The target was tRNA-uridine aminocarboxypropyltransferase from Protostomia.

Target sequence: MYDLTDDFLNLDVFDDDSLSLKSKRATCDRCKRPLSVCWCPYLPRQPLQVQTNIYILQHPFEESRCLRTVPILQNCLEPDKCQVIIGKRFSQTRHPELVSVLTSPNTVLLYPGEDATDISSLATDQTYNLVLLDGTWSQAKGIYCQNSILKTLKKVQIKCDQKSKYVIRTQPCDSALSTLETAAIALATLERQPEIFQTLTHPLVALCNFQLEHGAEEHQSKEYKVEHGLWTKPLPRSVLNRLARRNAQVLYNQ

Starting nanobody sequence: EVQLVESGGGVVQPGGSLRLSCAASGSILSGDVLAWYRQAPGKQRELVALIRSDDKTLSADSVKGRFTISRVNAKDTVYLQMNSLRPEDTALYYCYMSRLVGGKVVEYWGQGTLVTVSS

Computed backbone of the complex, before any changes:
Amino acid sequence: MYDLTDDFLNLDVFDDDSLSLKSKRATCDRCKRPLSVCWCPYLPRQPLQVQTNIYILQHPFEESRCLRTVPILQNCLEPDKCQVIIGKRFSQTRHPELVSVLTSPNTVLLYPGEDATDISSLATDQTYNLVLLDGTWSQAKGIYCQNSILKTLKKVQIKCDQKSKYVIRTQPCDSALSTLETAAIALATLERQPEIFQTLTHPLVALCNFQLEHGAEEHQSKEYKVEHGLWTKPLPRSVLNRLARRNAQVLYNQ
Amino acid sequence: EVQLVESGGGVVQPGGSLRLSCAASGSILSGDVLAWYRQAPGKQRELVALIRSDDKTLSADSVKGRFTISRVNAKDTVYLQMNSLRPEDTALYYCYMSRLVGGKVVEYWGQGTLVTVSS
Repeated sequence: MYDLTDDFLNLDVFDDDSLSLKSKRATCDRCKRPLSVCWCPYLPRQPLQVQTNIYILQHPFEESRCLRTVPILQNCLEPDKCQVIIGKRFSQTRHPELVSVLTSPNTVLLYPGEDATDISSLATDQTYNLVLLDGTWSQAKGIYCQNSILKTLKKVQIKCDQKSKYVIRTQPCDSALSTLETAAIALATLERQPEIFQTLTHPLVALCNFQLEHGAEEHQSKEYKVEHGLWTKPLPRSVLNRLARRNAQVLYNQ
Repeated sequence: EVQLVESGGGVVQPGGSLRLSCAASGSILSGDVLAWYRQAPGKQRELVALIRSDDKTLSADSVKGRFTISRVNAKDTVYLQMNSLRPEDTALYYCYMSRLVGGKVVEYWGQGTLVTVSS
């Protein structure tokens, strides 16, 4: 109901919901997308071997969205290297394995703030558990504030000059980094393997290209024109809502 | 090879106070995470309080404002100050340490000290 990002992409391009409707007739068993827009062929042939463990604390409203990027991340990595835990409050009773991770000395939280350390400065002689909060800025802040154990974690952030090393050149706009792109930068940094970023984002490039080919370009073109100062007409409410969600995501990733 | 030995448990009336102590047989290192867990009969072990290397602390919601974890590095000791005790605080209290050894997390548990809150 209030996850308008996916609705925006579907409403204007495809009344353009035809791809969503077509997905009910023939879908990939792995990515759950229609076969014509399946990103699975763009996954690495073998799961990436990484030492870092990724834990994504996902707001429940993200579950009801067409999740566009987190499934890509999970499918690029070995099983159990990226675990998604859906909820707003996390307790020993409900999530004993997560609380064990959150009490570990090598667990860091990717969360912006004056006290957040540059992720590139972390010690190189240990492995890390990397915790990300998945949702809008408001949703992520809510998870952070409602779970005091997260406030005890060492916070890390990705500095702007690091982001320029890893920007996806094929995206059609200067949009905020997705959860996948953020995780890919962090992982490439912690693993000391810059090539990880391109491997993890290869399926995202394909996803963006599919949206352009199937007419999603009109809405992305409107967002592109707005973000580059080219749009002169009043924006539809759905576009304004998507831009607000993107901007909240950028602030979180800062 | 770290041993954790708890002390300070006992019987106390509701509203009373106790201070638990946990002595570590080796040095407490700067990266160690120290905590207290408790387990009431028939229940799962639960985190009560935690302190990290930068002295950031956590108390579980059920004990927030009543229990305070602290440590004295010079004594290799961690404490749990328990105030305003309630019958539901009756449990076996365990000292816990989590440490990186050779890049891997190692957990150490004490044997526990019993706290009974009854009139």

All structures and binding outcomes here were predicted from computer models, not measured.

## Variant 1: position 98

The first mutation was S to F at position 98 of the binder, numbering sequentially along each chain. In CDR3, S98 only grazed the target's T103, S104 and P105. This variant was predicted to bind far more weakly than the starting design, which remained the current lead. It could not be placed reliably on the target, suggesting that a large aromatic ring was a poor substitute for the small, polar serine.

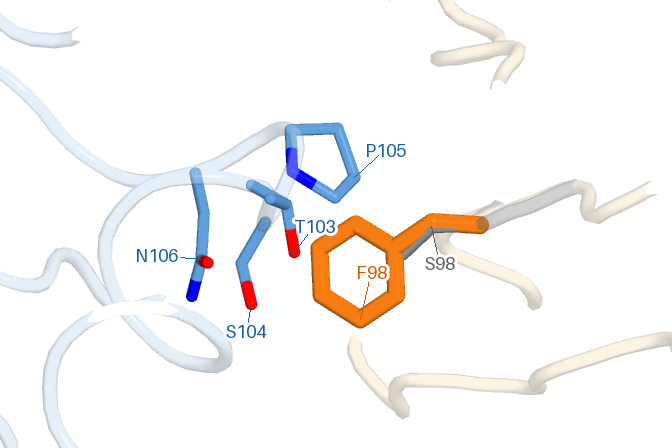
S to F at position 98, overlaid on the earlier pose, with the old side chain gray, the new one orange and target residues T103, S104, P105 and N106 blue. The close-ups each come from a single predicted structure, whose polar contacts are dashed; the text follows the consensus of the predictions, so the two can differ.

## Variant 2: position 52

Next came R to Y at position 52, in CDR2. The arginine hydrogen-bonded to the target's backbone at L102, S104 and T152 and rested against T152. After this mutation, the modelled binder held on far more loosely than the current lead. No dependable binding arrangement emerged. Tyrosine's single hydroxyl probably could not replace arginine's several hydrogen-bond donors.

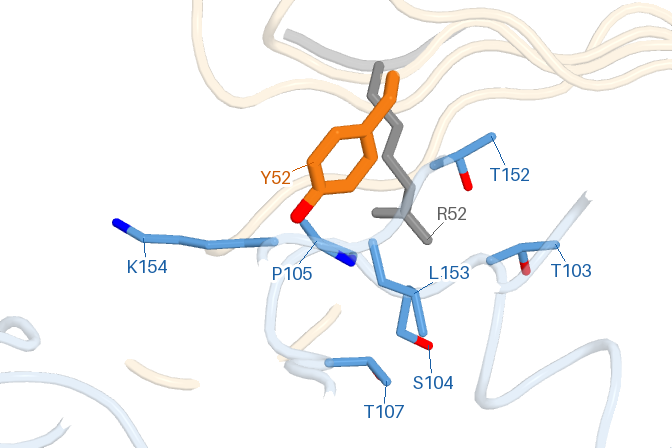
R to Y at position 52, overlaid on the earlier pose, near target residues including S104 and T152.

## Variant 3: position 98

S to V at position 98 again replaced the serine lying lightly against the target's T103 to P105. Predicted recognition was far poorer than in the current lead. The binding geometry became uncertain, perhaps because valine, although compact, adds a branch and lacks serine's hydroxyl.

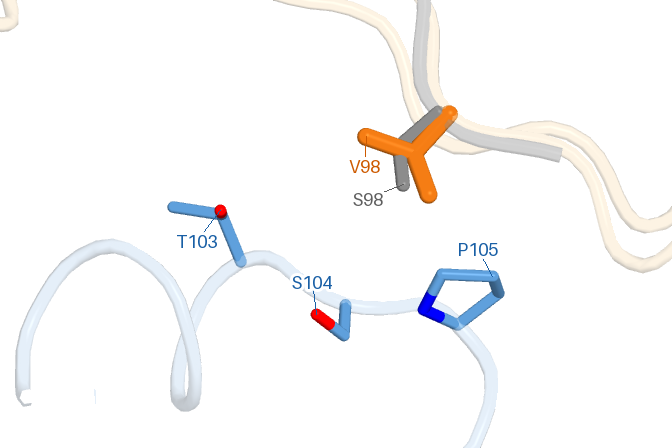
S to V at position 98, overlaid on the earlier pose, with target T103, S104 and P105.

## Variant 4: position 58

L to I at position 58 altered a CDR2 residue that sat against the target's helical S148 and I149. With this mutation, the binder was expected to fall far short of the current lead. It had no trustworthy placement. The two side chains are similarly hydrophobic, so the likely cause was shape: isoleucine branches closer to the backbone.

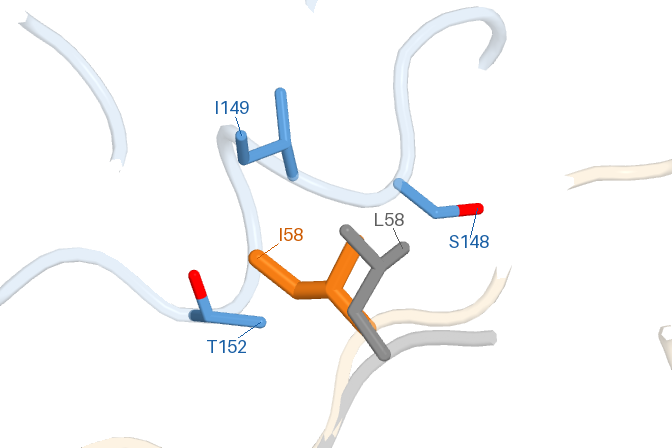
L to I at position 58, overlaid on the earlier pose, with target S148, I149 and T152.

## Variant 5: position 107

E to D at position 107 shortened a CDR3 side chain that brushed the target's S100. This binder was predicted to bind more weakly than the current lead. D107 made no consistent target contact. Since the charge was unchanged, glutamate's extra reach may have mattered.

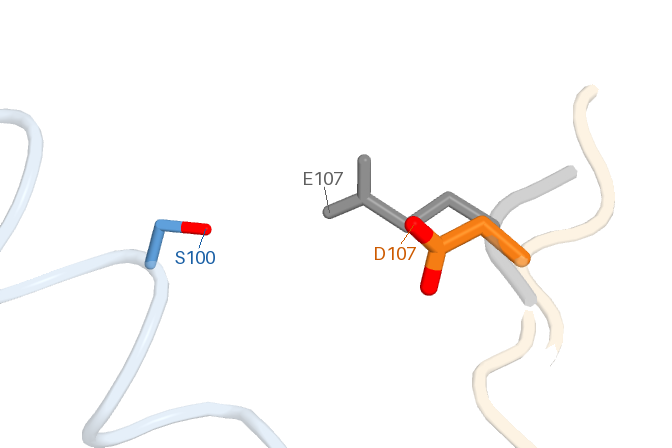
E to D at position 107, with target S100.

## Variant 6: position 98

S to G at position 98 removed the side chain that skimmed the target's T103 to P105. The computed hold was much looser than that of the current lead, and no reliable complex was found. With phenylalanine, valine and glycine all faring badly, bulk alone was no explanation. Serine's hydroxyl and size together may have supported the shape of CDR3.

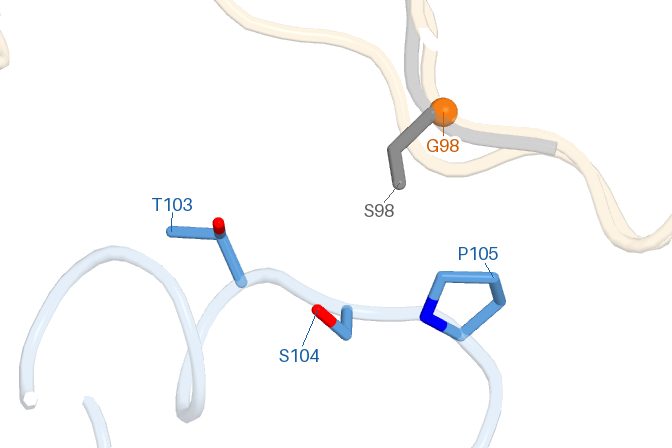
S to G at position 98, overlaid on the earlier pose, with target T103, S104 and P105.

## Variant 7: position 56

K to Y at position 56 replaced a CDR2 lysine that leaned on the target's T152. Modelled recognition was far poorer than in the current lead. The variant's position on the target was unresolved, but a rigid, neutral ring plausibly suited this site less than a flexible, positive side chain.

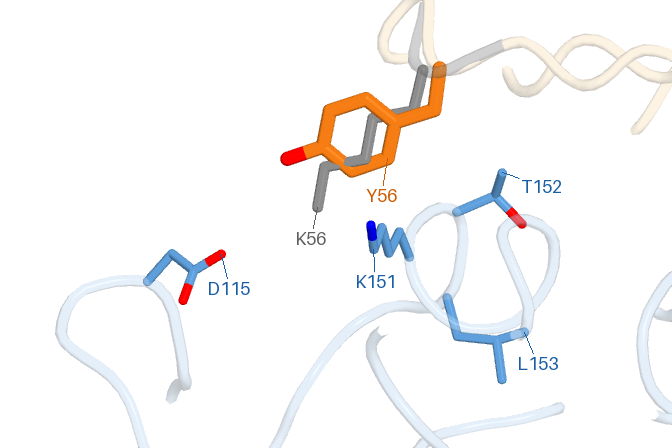
K to Y at position 56, with target D115, K151, T152 and L153.

## Variant 8: position 31

G to M at position 31 added a side chain in CDR1, where glycine had only just met the target's P105. With it, the binder was predicted to outbind the current lead, and the mutation was carried forward. M31 itself had no persistent target contact. However, the binder's D32 now packed against target P105, while its R52 lost the hydrogen bond to the backbone of target S104. The benefit was probably indirect, as replacing glycine can restrain or reshape a loop.

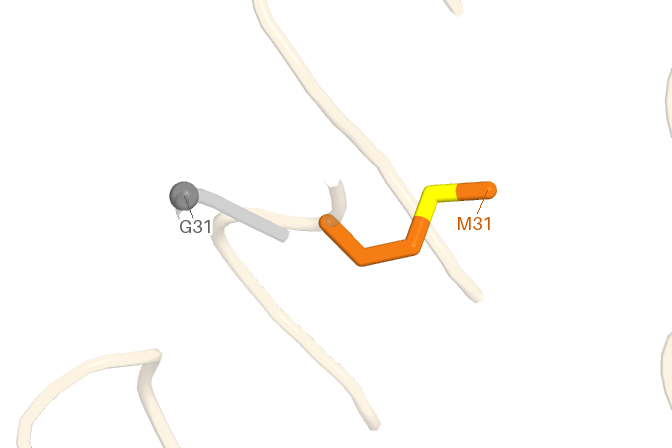
G to M at position 31, with the old binder overlaid on the new pose and no target residue close enough to draw.

## Variant 9: position 100

L to V at position 100 trimmed a CDR3 residue that lay against the target's P105 and N106. This variant was predicted to bind more strongly than the current lead and replaced it, retaining M31. V100 kept the contact with target P105 and touched Q126 in place of N106. A compact hydrophobic group may have fitted better between these target loops.

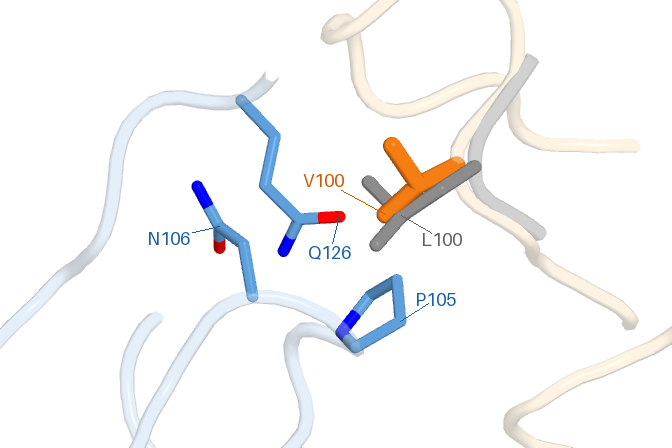
L to V at position 100, with target P105, N106 and Q126.

## Variant 10: position 50

L to K at position 50 changed a CDR2 leucine nestled against the target's T103. Afterward, the modelled binder held on far more loosely than the current lead. No credible binding mode remained. Lysine likely brought a charge into a sheltered spot, where shedding water is costly.

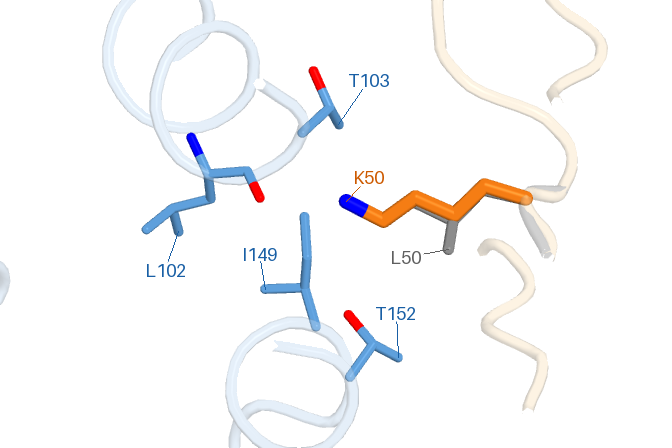
L to K at position 50, overlaid on the earlier pose, with target L102, T103, I149 and T152.

## Variant 11: position 103

G to H at position 103 replaced a CDR3 glycine that grazed the target's D125, Q126 and T127. Predicted recognition was poorer than in the current lead. Yet H103 hydrogen-bonded to the backbone of target D125 and packed against D125 and Q126, and the binder's V100 gained contact with target N106. These contacts did not explain the loss, though accommodating the ring may have strained the loop.

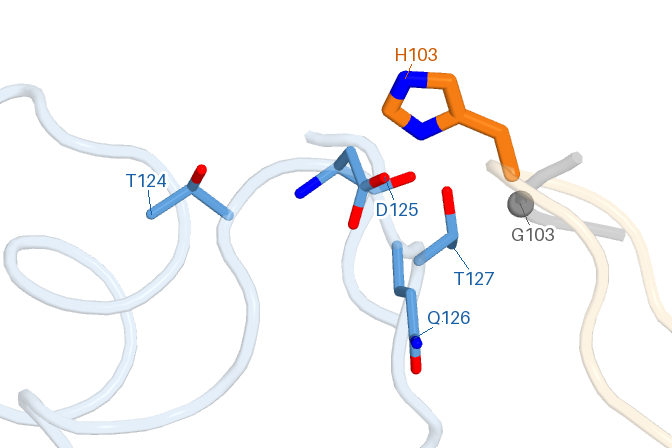
G to H at position 103, with target T124, D125, Q126 and T127.

## Variant 12: position 105

V to R at position 105 exchanged a CDR3 valine resting on the target's P105 and N106. With arginine there, the binder was expected to underperform the current lead by a wide margin. It could not be positioned with confidence. A long, charged side chain probably disrupted a close hydrophobic fit against the proline ring.

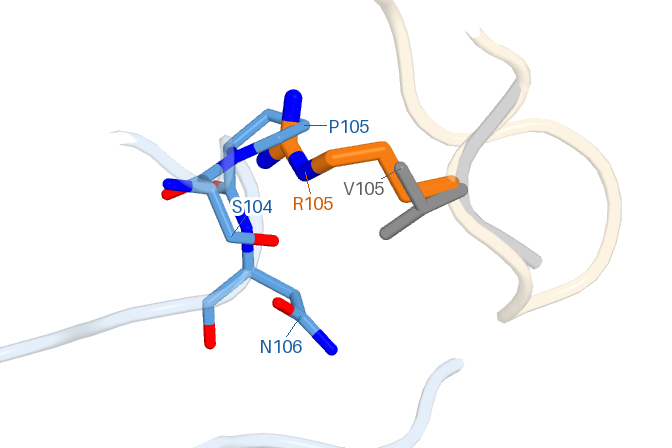
V to R at position 105, overlaid on the earlier pose, with target S104, P105 and N106.

## Variant 13: position 58

L to Y at position 58 replaced the leucine against the target's S148 and I149. This binder was predicted to bind more strongly than the current lead, so Y58 was kept alongside M31 and V100. Tyrosine touched the same two target residues, and the binder's L47 gained contact with target V99. Unlike isoleucine, a flat ring without branching next to the backbone may have lain comfortably along the helix.

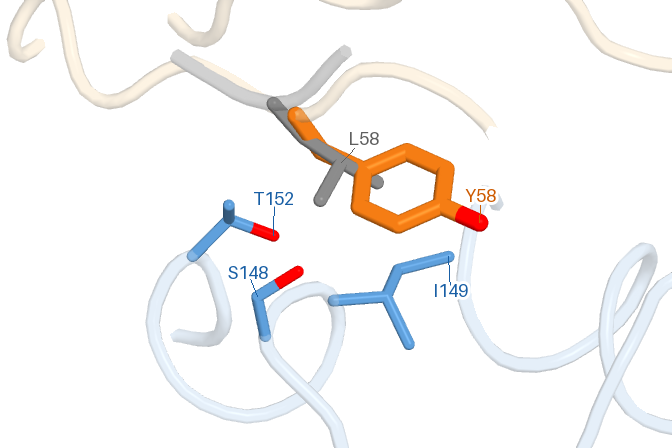
L to Y at position 58, with target S148, I149 and T152.

## Variant 14: position 31

M to I at position 31 swapped the CDR1 methionine, which had no regular target contact. The computed hold was about as tight as that of the current lead, and M31 stayed. Isoleucine made no lasting contact either, consistent with the earlier gain coming from replacing glycine rather than from methionine specifically.

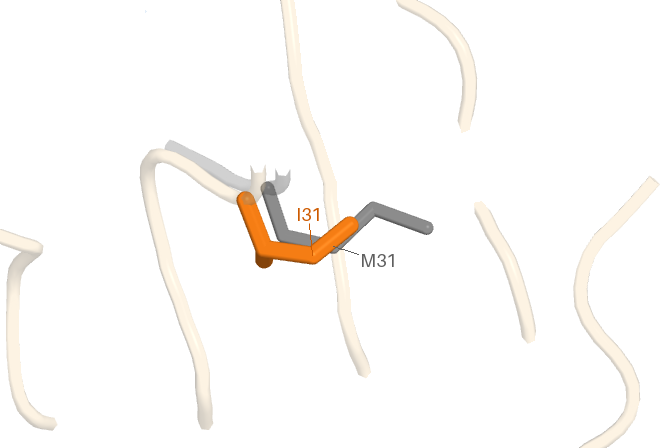
M to I at position 31, with no target residue close enough to draw.

## Variant 15: position 103

G to N at position 103 again replaced the glycine at the edge of the target's D125 to T127. Predicted recognition roughly equalled that of the current lead, which kept G103. Asparagine brushed the same residues, and the binder's V100 picked up target N106. Being smaller than histidine and comfortable in turns, asparagine may have preserved the loop's shape.

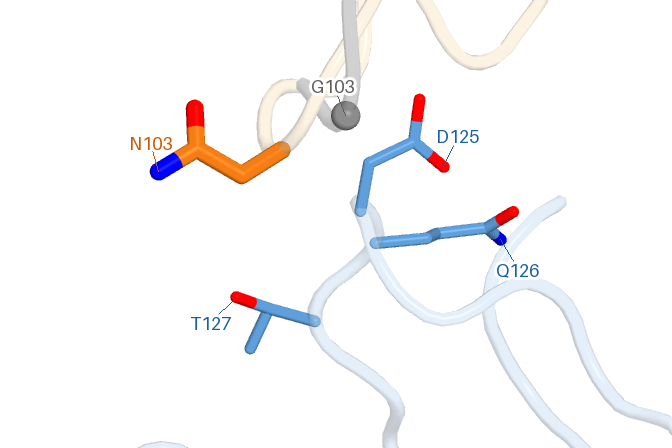
G to N at position 103, with target D125, Q126 and T127.

## Variant 16: position 33

V to Y at position 33 enlarged a CDR1 residue seated against the target's T103 and P105. With this mutation, the binder was expected to trail far behind the current lead. Y33 kept only the T103 contact. The binder also lost packing from L47 to target V99 and from L50 to target T103, along with R52's hydrogen bond to the backbone of target T152. The ring probably wedged the surfaces apart.

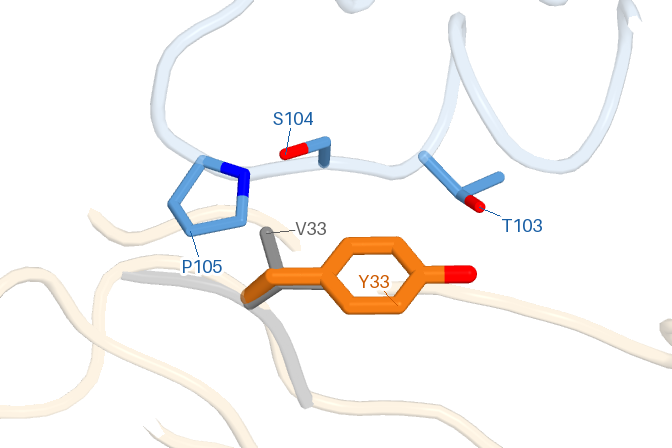
V to Y at position 33, with target T103, S104 and P105.

## What the predictions favored

The best design was variant 13, combining G to M at position 31, L to V at position 100 and L to Y at position 58. It was predicted to bind far better than the starting nanobody, with a confidently modelled interface.

Final sequence: EVQLVESGGGVVQPGGSLRLSCAASGSILSMDVLAWYRQAPGKQRELVALIRSDDKTYSADSVKGRFTISRVNAKDTVYLQMNSLRPEDTALYYCYMSRVVGGKVVEYWGQGTLVTVSS

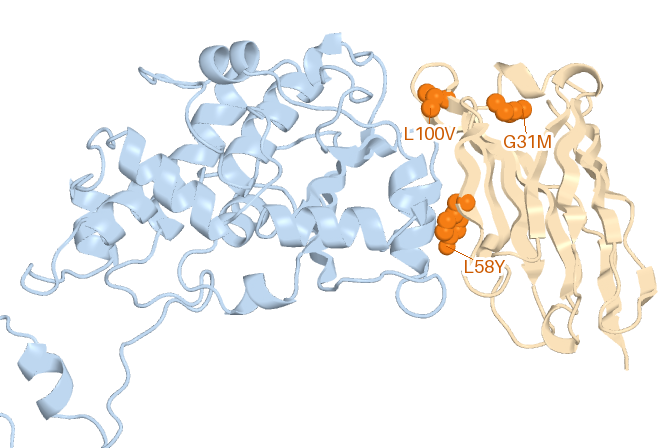
The final complex, with the target pale blue, the binder pale orange and side chains differing from the start as orange spheres.

The predictions favored compact side chains around the target's P105: valines at binder positions 33, 100 and 105, serine at 98, and a contact from D32. In CDR2, they favored hydrophobic L50 against target T103 and T152, R52 hydrogen-bonding to target L102 and T152, and aromatic Y58 on target S148 and I149. They also favored positive K56, which formed a salt bridge with target D115 in the final model. The binder's framework contributed too, with E46 and L47 meeting target Q92 and L47 touching V99, although neither was mutated.

At the binder's periphery, the models preferred methionine or isoleucine at 31, glycine or asparagine at 103, and glutamate over aspartate at 107. They argued against tyrosine at 33, 52 or 56, positive charges at 50 or 105, isoleucine at 58, histidine at 103, and every tested replacement of S98, however slight its contacts first appeared.